Design review of a minibinder against a Megamimivirinae pyrophosphohydrolase

This site on a Megamimivirinae pyrophosphohydrolase posed a problem of mixed chemistry: charged side chains and loop backbone, which water already satisfies, lay among aromatic and aliphatic groups. A binder had to cover the nonpolar surface while replacing the hydrogen bonds it displaced. All structures and binding outcomes here were computed, and experiments might show otherwise.

Target sequence: MSNNKTNFQLVGVFNKVFGHPVNTRPQTNIFTEKPNEVKLRFNLIKEEFMELQDGVEKSDMTEIADALGDLLYVVYGMGHVFGLDLDEVFNRVHVSNMSKLCENELQAQETIEYYKTLSGFENVNVGYRPSLEVPGQFVVYNIDTGKILKSKYFKLPNFADLVN

Starting binder sequence: MTLQEIFDKAFANMQKRNQEYAESDFFSGEPLSELEEKVAEKLKQIKKNGEESDESDFTDEELEVIRKNAQ

Here is the predicted structure of the unmutated complex.
């Protein structure tokens, strides 16, 4: 069995040790039952974002690193308070983001044909290429600008089972 | 703004919406709906043909699409 914990799981340990909530089910009533907890968790993120902003304004790499680490920590903390499995949420977001690529050459060819019929692409030269980064997948792109275009088969993430 | 200027602006904005959606790396904006694509095709043909057109060439739903996209 794996001995490694994810960042989300590590923050869960912190929450347990220090008496913060660790919920395994979505807390759909939290907005009415614990509004001060919602406000606290939002404000923690806001405070660390402000520290990140300050670090960027000062060009301070140490402050930026600290603020980014703290942002991860308080974001994962809020996930435990709300009962949102952020390991699974992040995985679904990642799968969705990667679905911008075409899974095979047929999908790439179909995606090119799709753009020929799409408003705004009447004069855009659309091509495809194999992805060097993800073997077996294909990138559809604007040949003239190099901008990557979404696959026709791009899928938004679905969280319905995680938030109900 | 003339009616034709409104039509041209809506068409340009609809094209821009599709382009921005297609190129976005993150979840922002929406592609045109099926109804919106039909409206965009009508506007495209009007512009391409240089023909005179007015509100009677569109349903009330289609005019609402034009109004929203001409803002």
């Amino acid at each position: 069995m794996s001995n490694n914990k994810t960042n989300f799981q590590l923050v869960g340990v912190f929450n347990k040790v220090f008496g913060h909530p660790v919920n395994t089910r979505p807390q759909t009533n939290i907005f009415t039952e614990k509004p001060n907890e919602v406000k606290l968790r939002f404000n923690l993120i806001k405070e660390e974002f402000m520290e990140l902003q300050d670090g960027v304004e000062k060009s301070d790499m140490t402050e930026i690193a600290d603020a980014l680490g703290d942002l991860l920590y308080v974001v994962y903390g809020m996930g435990h308070v709300f009962g949102l499995d952020l390991d699974e949420v992040f995985n679904r977001v990642h799968v969705s983001n990667m679905s911008k690529l075409c899974e095979n050459e047929l999908q790439a060819q179909e995606t090119i044909e799709y753009y020929k019929t799409l408003s705004g692409f009447e004069n855009v030269n659309v091509g495809y290429r194999p992805s060097l980064e993800v073997p077996g997948q294909f990138v559809v792109y604007n040949i003239d600008t190099g901008k990557i275009l979404k696959s026709k088969y791009f899928k938004l993430p679905n969280f319905a089972d995680l938030v109900n | 703004m003339t009616l034709q200027e409104i039509f041209d602006k809506a068409f340009a904005n609809m094209q821009k919406r599709n382009q921005e959606y297609a190129e976005s790396d993150f979840f922002s904006g929406e592609p045109l709906s099926e109804l919106e694509e039909k409206v965009a095709e009508k506007l495209k043909q009007i512009k391409k043909n240089g023909e005179e057109s007015d509100e009677s060439d569109f349903t009330d739903e289609e005019l609402e699409v034009i109004r929203k996209n001409a803002q």

The 71-residue binder began with its first helix against the target. Binder Gln15, Asn18 and Gln19 engaged the target loop from Leu118 to Glu122, while binder Ala22 lay against target Tyr115 and Phe121. The binder's following loop reached target Lys100 and Lys150, and its second helix contributed Glu37 and Lys44. Each mutant was built on the incumbent, the best design so far, and judged against it.

The predicted effect of E23Q, D25L, F27H and E37Y on binding was a large reduction. Binder Glu23 had rested against target Lys147 and Leu149, Asp25 had hydrogen-bonded through its backbone to target Lys100, and Glu37 had bonded to target Ser119. The mutant could not be placed reliably, and no single change could be blamed.

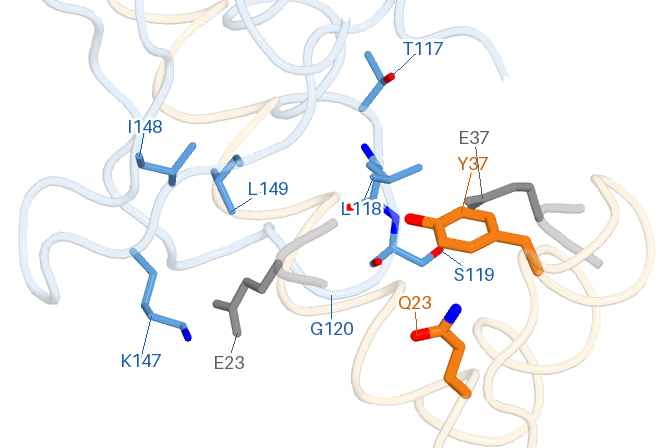
E37Y and E23Q laid onto the earlier pose near target Ser119, Lys147 and Leu149, with old side chains gray, new ones orange and target residues blue. In every panel, a dashed line is a polar contact in that particular model; the discussion ignores those that don't recur across predictions.

When L32Y was introduced, the modelled complex was weaker. Leu32, in the binder's loop, had only grazed target Ser119. A larger aromatic ring may have fitted poorly there, but the mutant's position was too uncertain to tell.

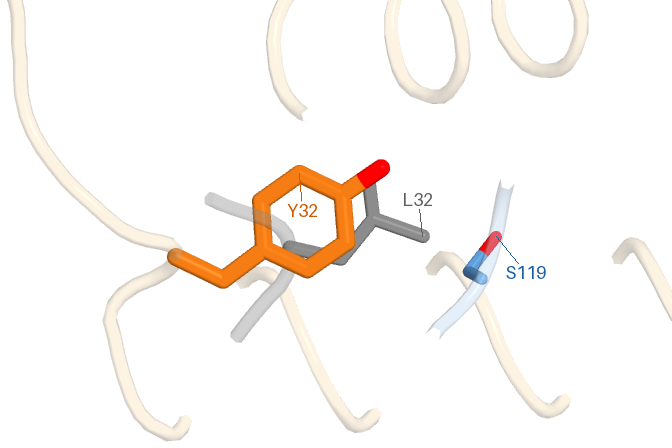
L32Y beside target Ser119.

The binder with Q15S was expected to bind less avidly than the incumbent. Gln15, on the first helix, had covered target Gly120 and hydrogen-bonded to target Glu122. No dependable pose emerged, but serine was plausibly too short to do both jobs.

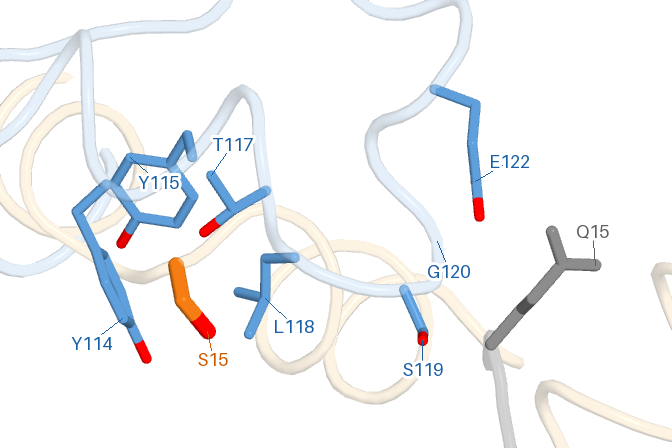
Q15S laid onto the earlier pose near target Ser119, Gly120 and Glu122.

The model suggested that Q15N, D25Q, L32H and K44N left affinity lower than before. This mutant, also of uncertain placement, shortened binder residue 15 again and removed the lysine that had formed a salt bridge with target Glu122. Poorer reach toward that glutamate was one possible cause, though the loop changes could also have mattered.

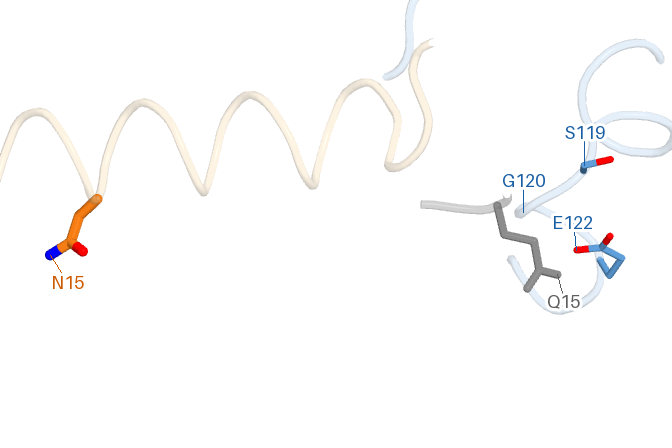
Q15N laid onto the earlier pose near target Gly120 and Glu122.

The Q19K and E37Q mutant was predicted to bind less tightly. Binder Gln19 had hydrogen-bonded to the backbone of target Gly120 and pressed against that residue and Phe121, while binder Glu37 had engaged target Ser119. Both changes altered charge beside this loop, but without a trustworthy pose their roles stayed unclear.

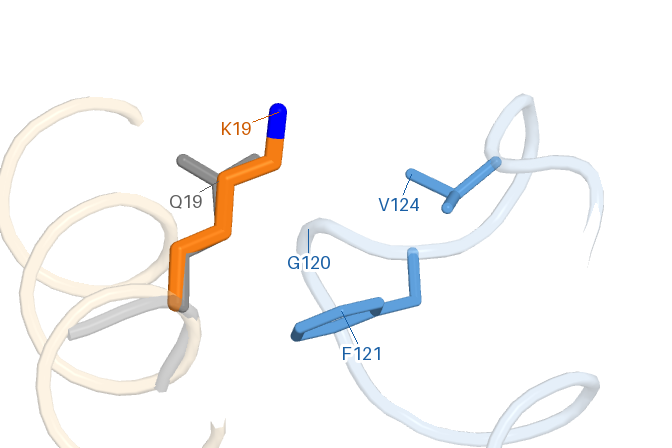
Q19K near target Gly120, Phe121 and Val124.

Under F27H alone, computed affinity went up. Phe27, in the binder's loop, had made no lasting contact. His27 lay against target Phe154 and Pro157 and hydrogen-bonded through its backbone to target Asn97, while the backbone of binder Phe26 gained a bond to target Lys150. The smaller, more polar ring apparently let the loop settle onto the target, a benefit hidden when it first came with other changes. This mutant became the incumbent.

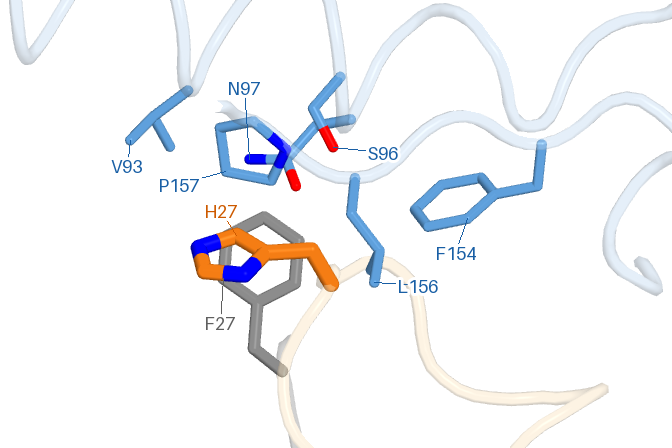
F27H near target Asn97, Phe154 and Pro157.

The modelled effect of N18M, E23Y, S24D and H27I was a steep reduction in binding. The changes removed the new histidine and binder Asn18, which had bonded to the backbone of target Ser119. They also altered binder residues 23 and 24, whose backbones by then engaged target Lys100. No reliable pose showed which disturbance mattered most.

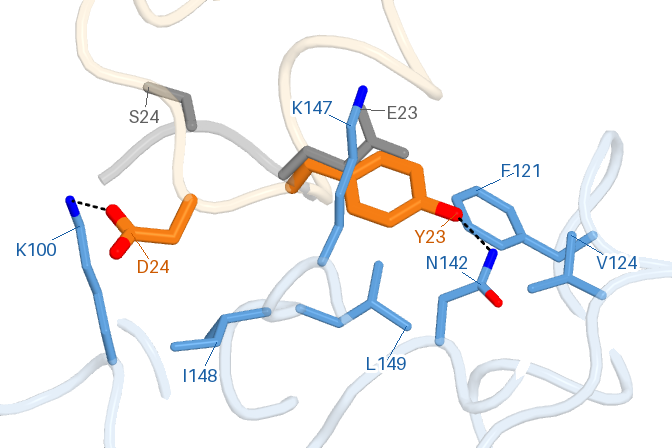
E23Y and S24D near target Lys100, Lys147 and Leu149.

When K38S, E41F, K44Y and I46K were introduced on the second helix, the predicted complex was tighter. Only binder residue 44 touched the target consistently: tyrosine lay against target Glu122, replacing the lysine's salt bridge. Binder Glu37 lost a hydrogen bond to target Ser119 but still engaged its backbone. These contacts did not explain the gain, and all four changes were carried forward together.

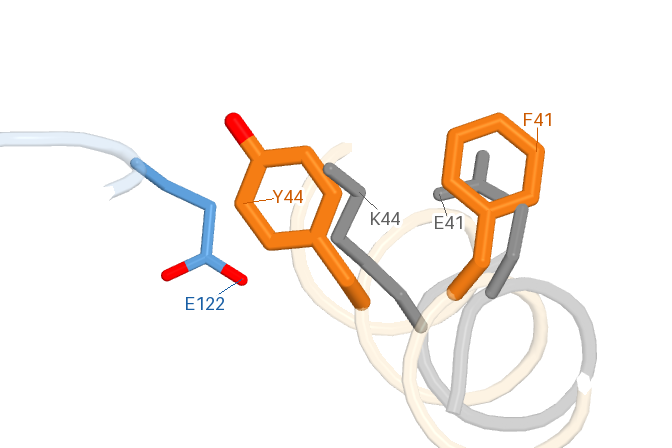
K44Y and E41F near target Glu122.

The binder with N18Q and E37T was expected to bind far less avidly. Binder Gln18 still touched target Leu118 but lacked asparagine's bond to the Ser119 backbone, and binder Thr37 lost glutamate's bond to that same backbone. Lengthening one side chain and shortening the other probably spoiled bonds that depended on exact reach.

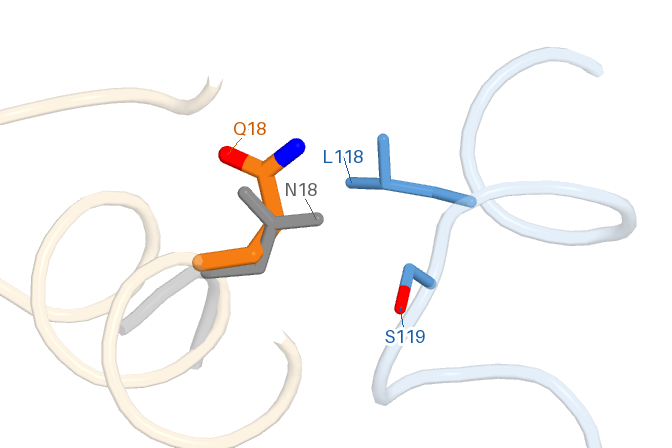
N18Q beside target Leu118 and Ser119.

The model suggested that N18L and D25W left affinity much lower. Leucine's side chain could not supply binder Asn18's hydrogen bond to target Ser119, nor could tryptophan replace the salt bridge that binder Asp25 by then made with target Lys100. The pose was unresolved, so lost polar pairing remained an inference.

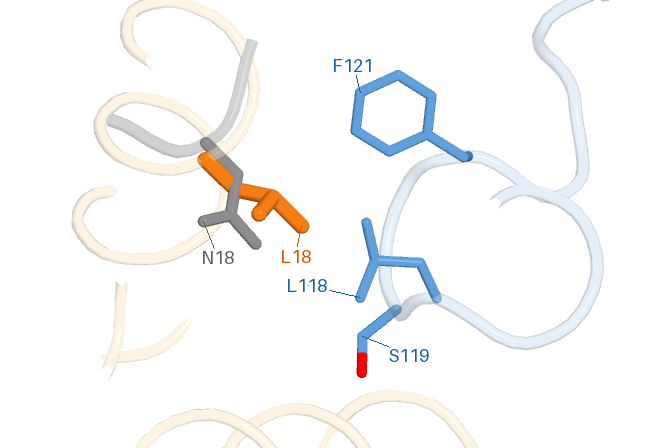
N18L near target Leu118, Ser119 and Phe121.

The A22E and D25S mutant was predicted to bind far less tightly. Binder Glu22 kept alanine's contacts, added a hydrogen bond to target Tyr115 and reached target Leu118. Binder Ser25 offered target Lys100 a hydrogen bond in place of a salt bridge. Putting a carboxylate among nonpolar groups, losing the charge pair, or both may have outweighed the additions.

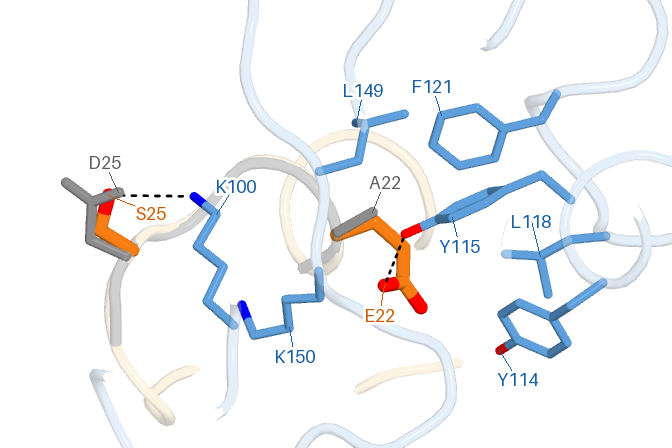
A22E and D25S near target Lys100, Tyr115, Leu118 and Phe121.

Under F11L, Q19K, F26S and Y44R, computed affinity went down. Binder Arg44 gained a salt bridge with target Glu122 and a bond to Ser119, but binder Lys19 lost glutamine's hold on target Gly120, and binder Ser26 merely brushed target Lys150. The bonds from binder Gln15 to target Glu122 and from binder His27 to target Asn97 also vanished. The scattered losses seemingly exceeded the gains.

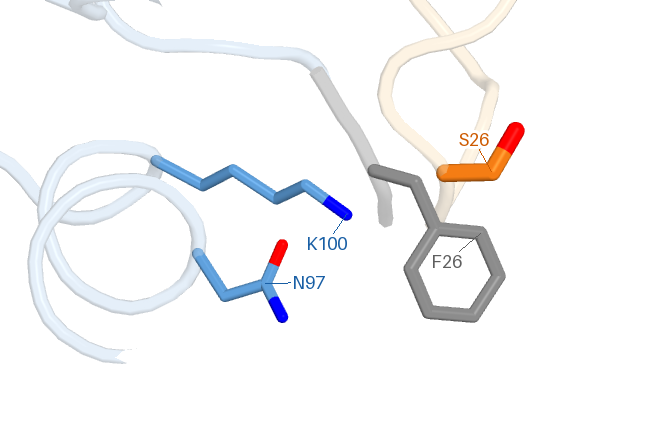
F26S near target Asn97 and Lys100.

The predicted effect of F11N, A22G, F26L and Y44H was a large drop in binding. Binder Leu26 and His44 preserved their predecessors' contacts. Binder Gly22 kept the backbone bond with target Lys150 but no longer touched Tyr115 or Phe121, and binder Gln15 lost its bond to target Glu122. The missing alanine methyl, useful for both packing and helix stability, was a likely contributor, though it was not tested alone.

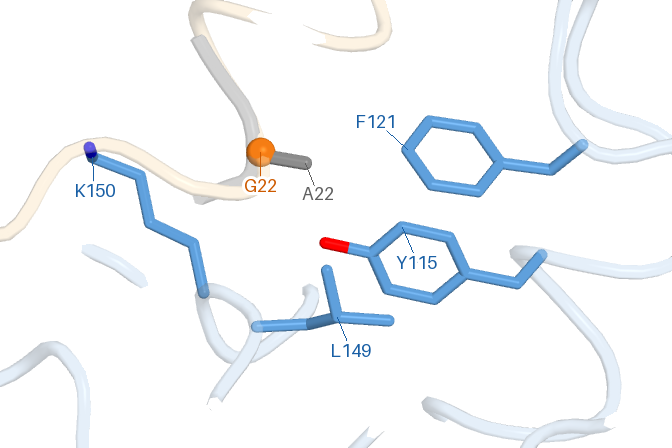
A22G near target Tyr115, Phe121 and Lys150.

When E34D was introduced, the modelled complex was about as tight as before. Neither acid at this second-helix position made lasting contact with the target. Binder Glu37 regained a hydrogen bond to target Ser119 without evident benefit, and the incumbent stayed.

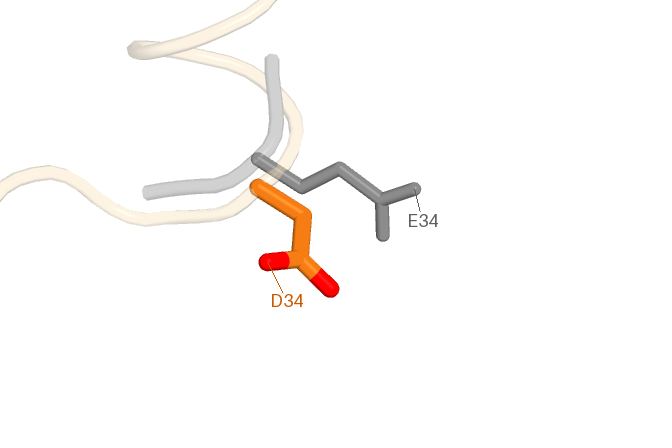
E34D, with no target residue close enough to draw.

The binder with S24P, F26L, L32R and E37K was expected to bind much less avidly. The backbones of binder Ser24 and Phe26 had held target Lys150, and binder Glu37 had bonded to target Ser119. Proline might have distorted the loop, and the charge reversal might have broken the latter bond, but no credible pose supported either reading.

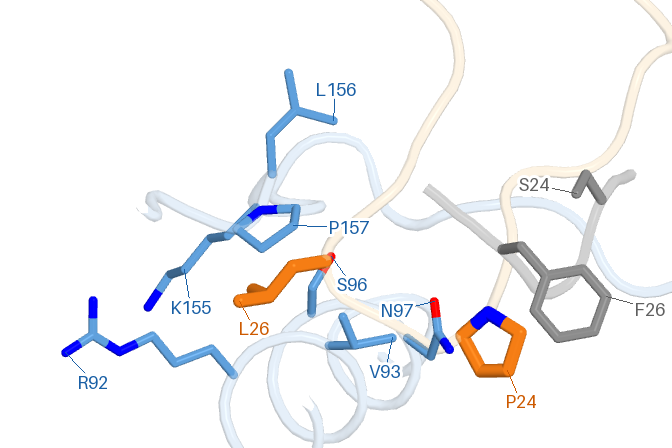
F26L and S24P laid onto the earlier pose near target Ser96, Asn97 and Pro157.

The model suggested that S33T, E37Q, Y44K and R67Y lowered affinity. Binder Gln37 bonded to the backbone of target Thr117 instead of Ser119, while binder Lys44 restored the salt bridge with target Glu122. Binder residues 33 and 67 stayed off the interface. As with arginine, a charge pair at position 44 was not enough to carry the mutant.

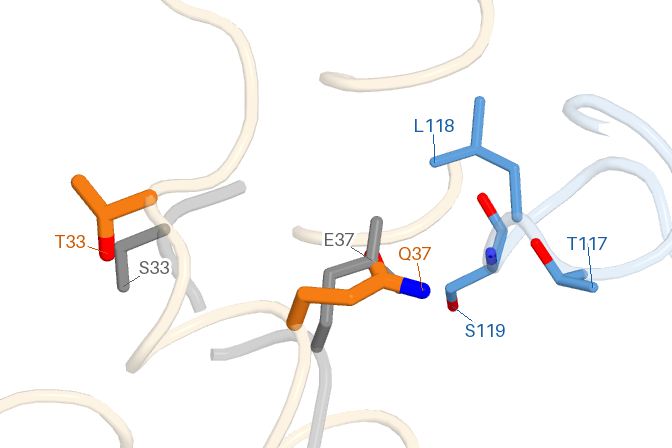
E37Q and S33T near target Thr117, Leu118 and Ser119.

The H27D mutant was predicted to bind less tightly. Binder Asp27 still met target Phe154, but traded contact with Pro157 for Leu156 and lost the backbone bond to target Asn97. This largely nonpolar patch probably suited a histidine ring better than a small charged group.

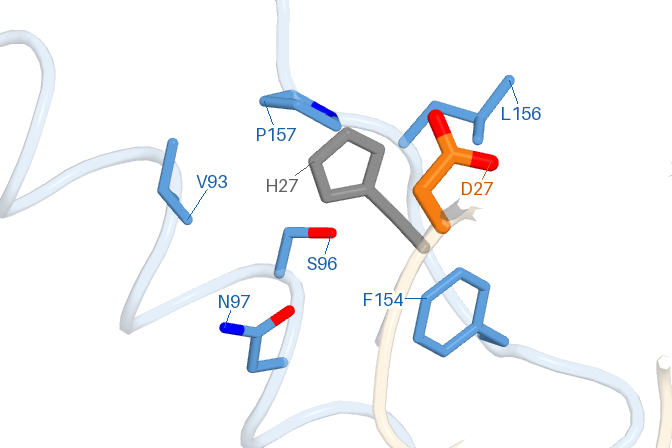
H27D near target Asn97, Phe154, Leu156 and Pro157.

Under F11L and N69F, computed affinity rose. Binder Phe11 had only skimmed target Ser119 and Glu122, and neither Leu11 on the first helix nor Phe69 on the third made persistent contact. Binder Glu37, however, gained packing and a hydrogen bond with target Ser119. An indirect adjustment of the helices was possible, but neither change could be credited alone. Both were kept.

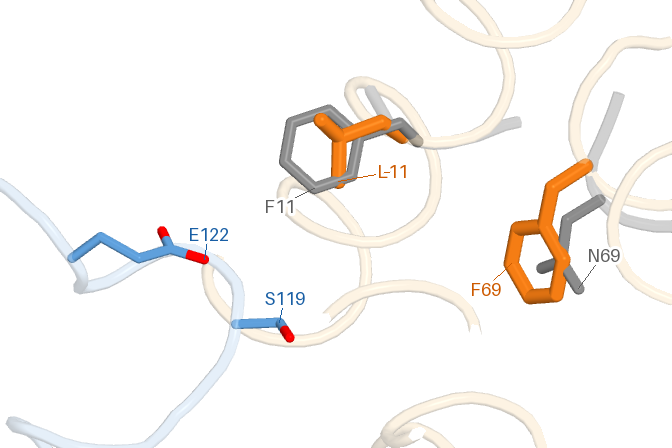
F11L and N69F, with target Ser119 and Glu122.

The modelled effect of A22V and A40Y was a sharp reduction in binding. Binder Val22 retained alanine's contacts, and Tyr40 on the second helix added packing and hydrogen bonds at target Gly120 and Glu122. Yet binder Gln15 lost its bond to target Glu122, and binder Asn18 and Gln19 lost packing against target Leu118 and Gly120, respectively. The added bulk may have pried the first helix from its seat.

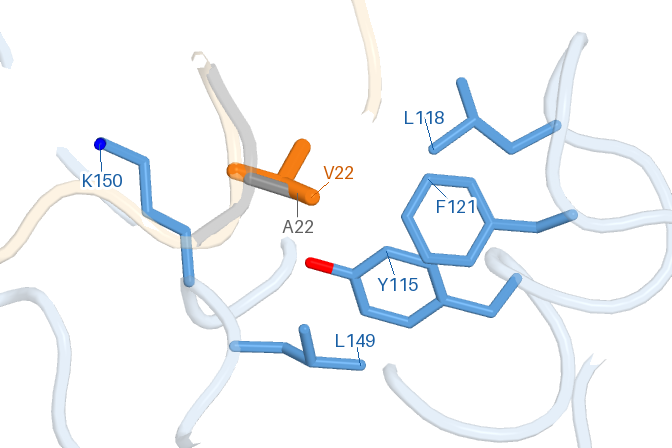
A22V near target Tyr115, Leu118, Phe121 and Lys150.

The best design overall carried F11L, F27H, K38S, E41F, K44Y, I46K and N69F. It had a confidently modelled interface and was predicted to bind far better than the starting binder.

Final binder sequence: MTLQEIFDKALANMQKRNQEYAESDFHSGEPLSELEESVAFKLYQKKKNGEESDESDFTDEELEVIRKFAQ

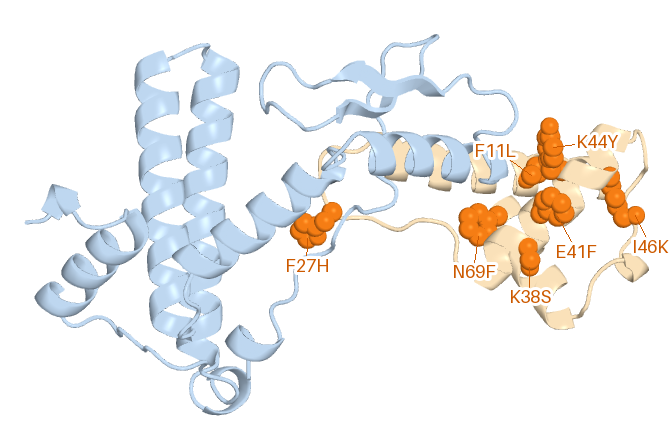
The final complex, with the target pale blue, the binder pale orange and side chains that differ from the start as orange spheres.

The predictions favored a binder that met the target's Leu118 to Glu122 loop with polar side chains of suitable length: glutamine at positions 15 and 19, asparagine at 18 and glutamate at 37. They favored alanine at binder position 22, against target Tyr115 and Phe121; mutants with glycine, valine or glutamate there all fared far worse, though always alongside other changes. Backbone groups from binder Tyr21 to Phe26 held target Lys100 and Lys150, while binder Glu23 and Asp25 paired with target Lys147 and Lys100, respectively.

The clearest single-change evidence favored histidine at binder position 27, beside target Phe154 and Pro157, over both phenylalanine and aspartate, and argued against serine at 15 or tyrosine at 32. Binder Tyr44 against target Glu122, like the retained changes outside the interface, was supported only as part of a group. Overall, the predictions disfavored disturbing the bonds to target Ser119, crowding the first helix, or adding new contacts at the expense of established ones.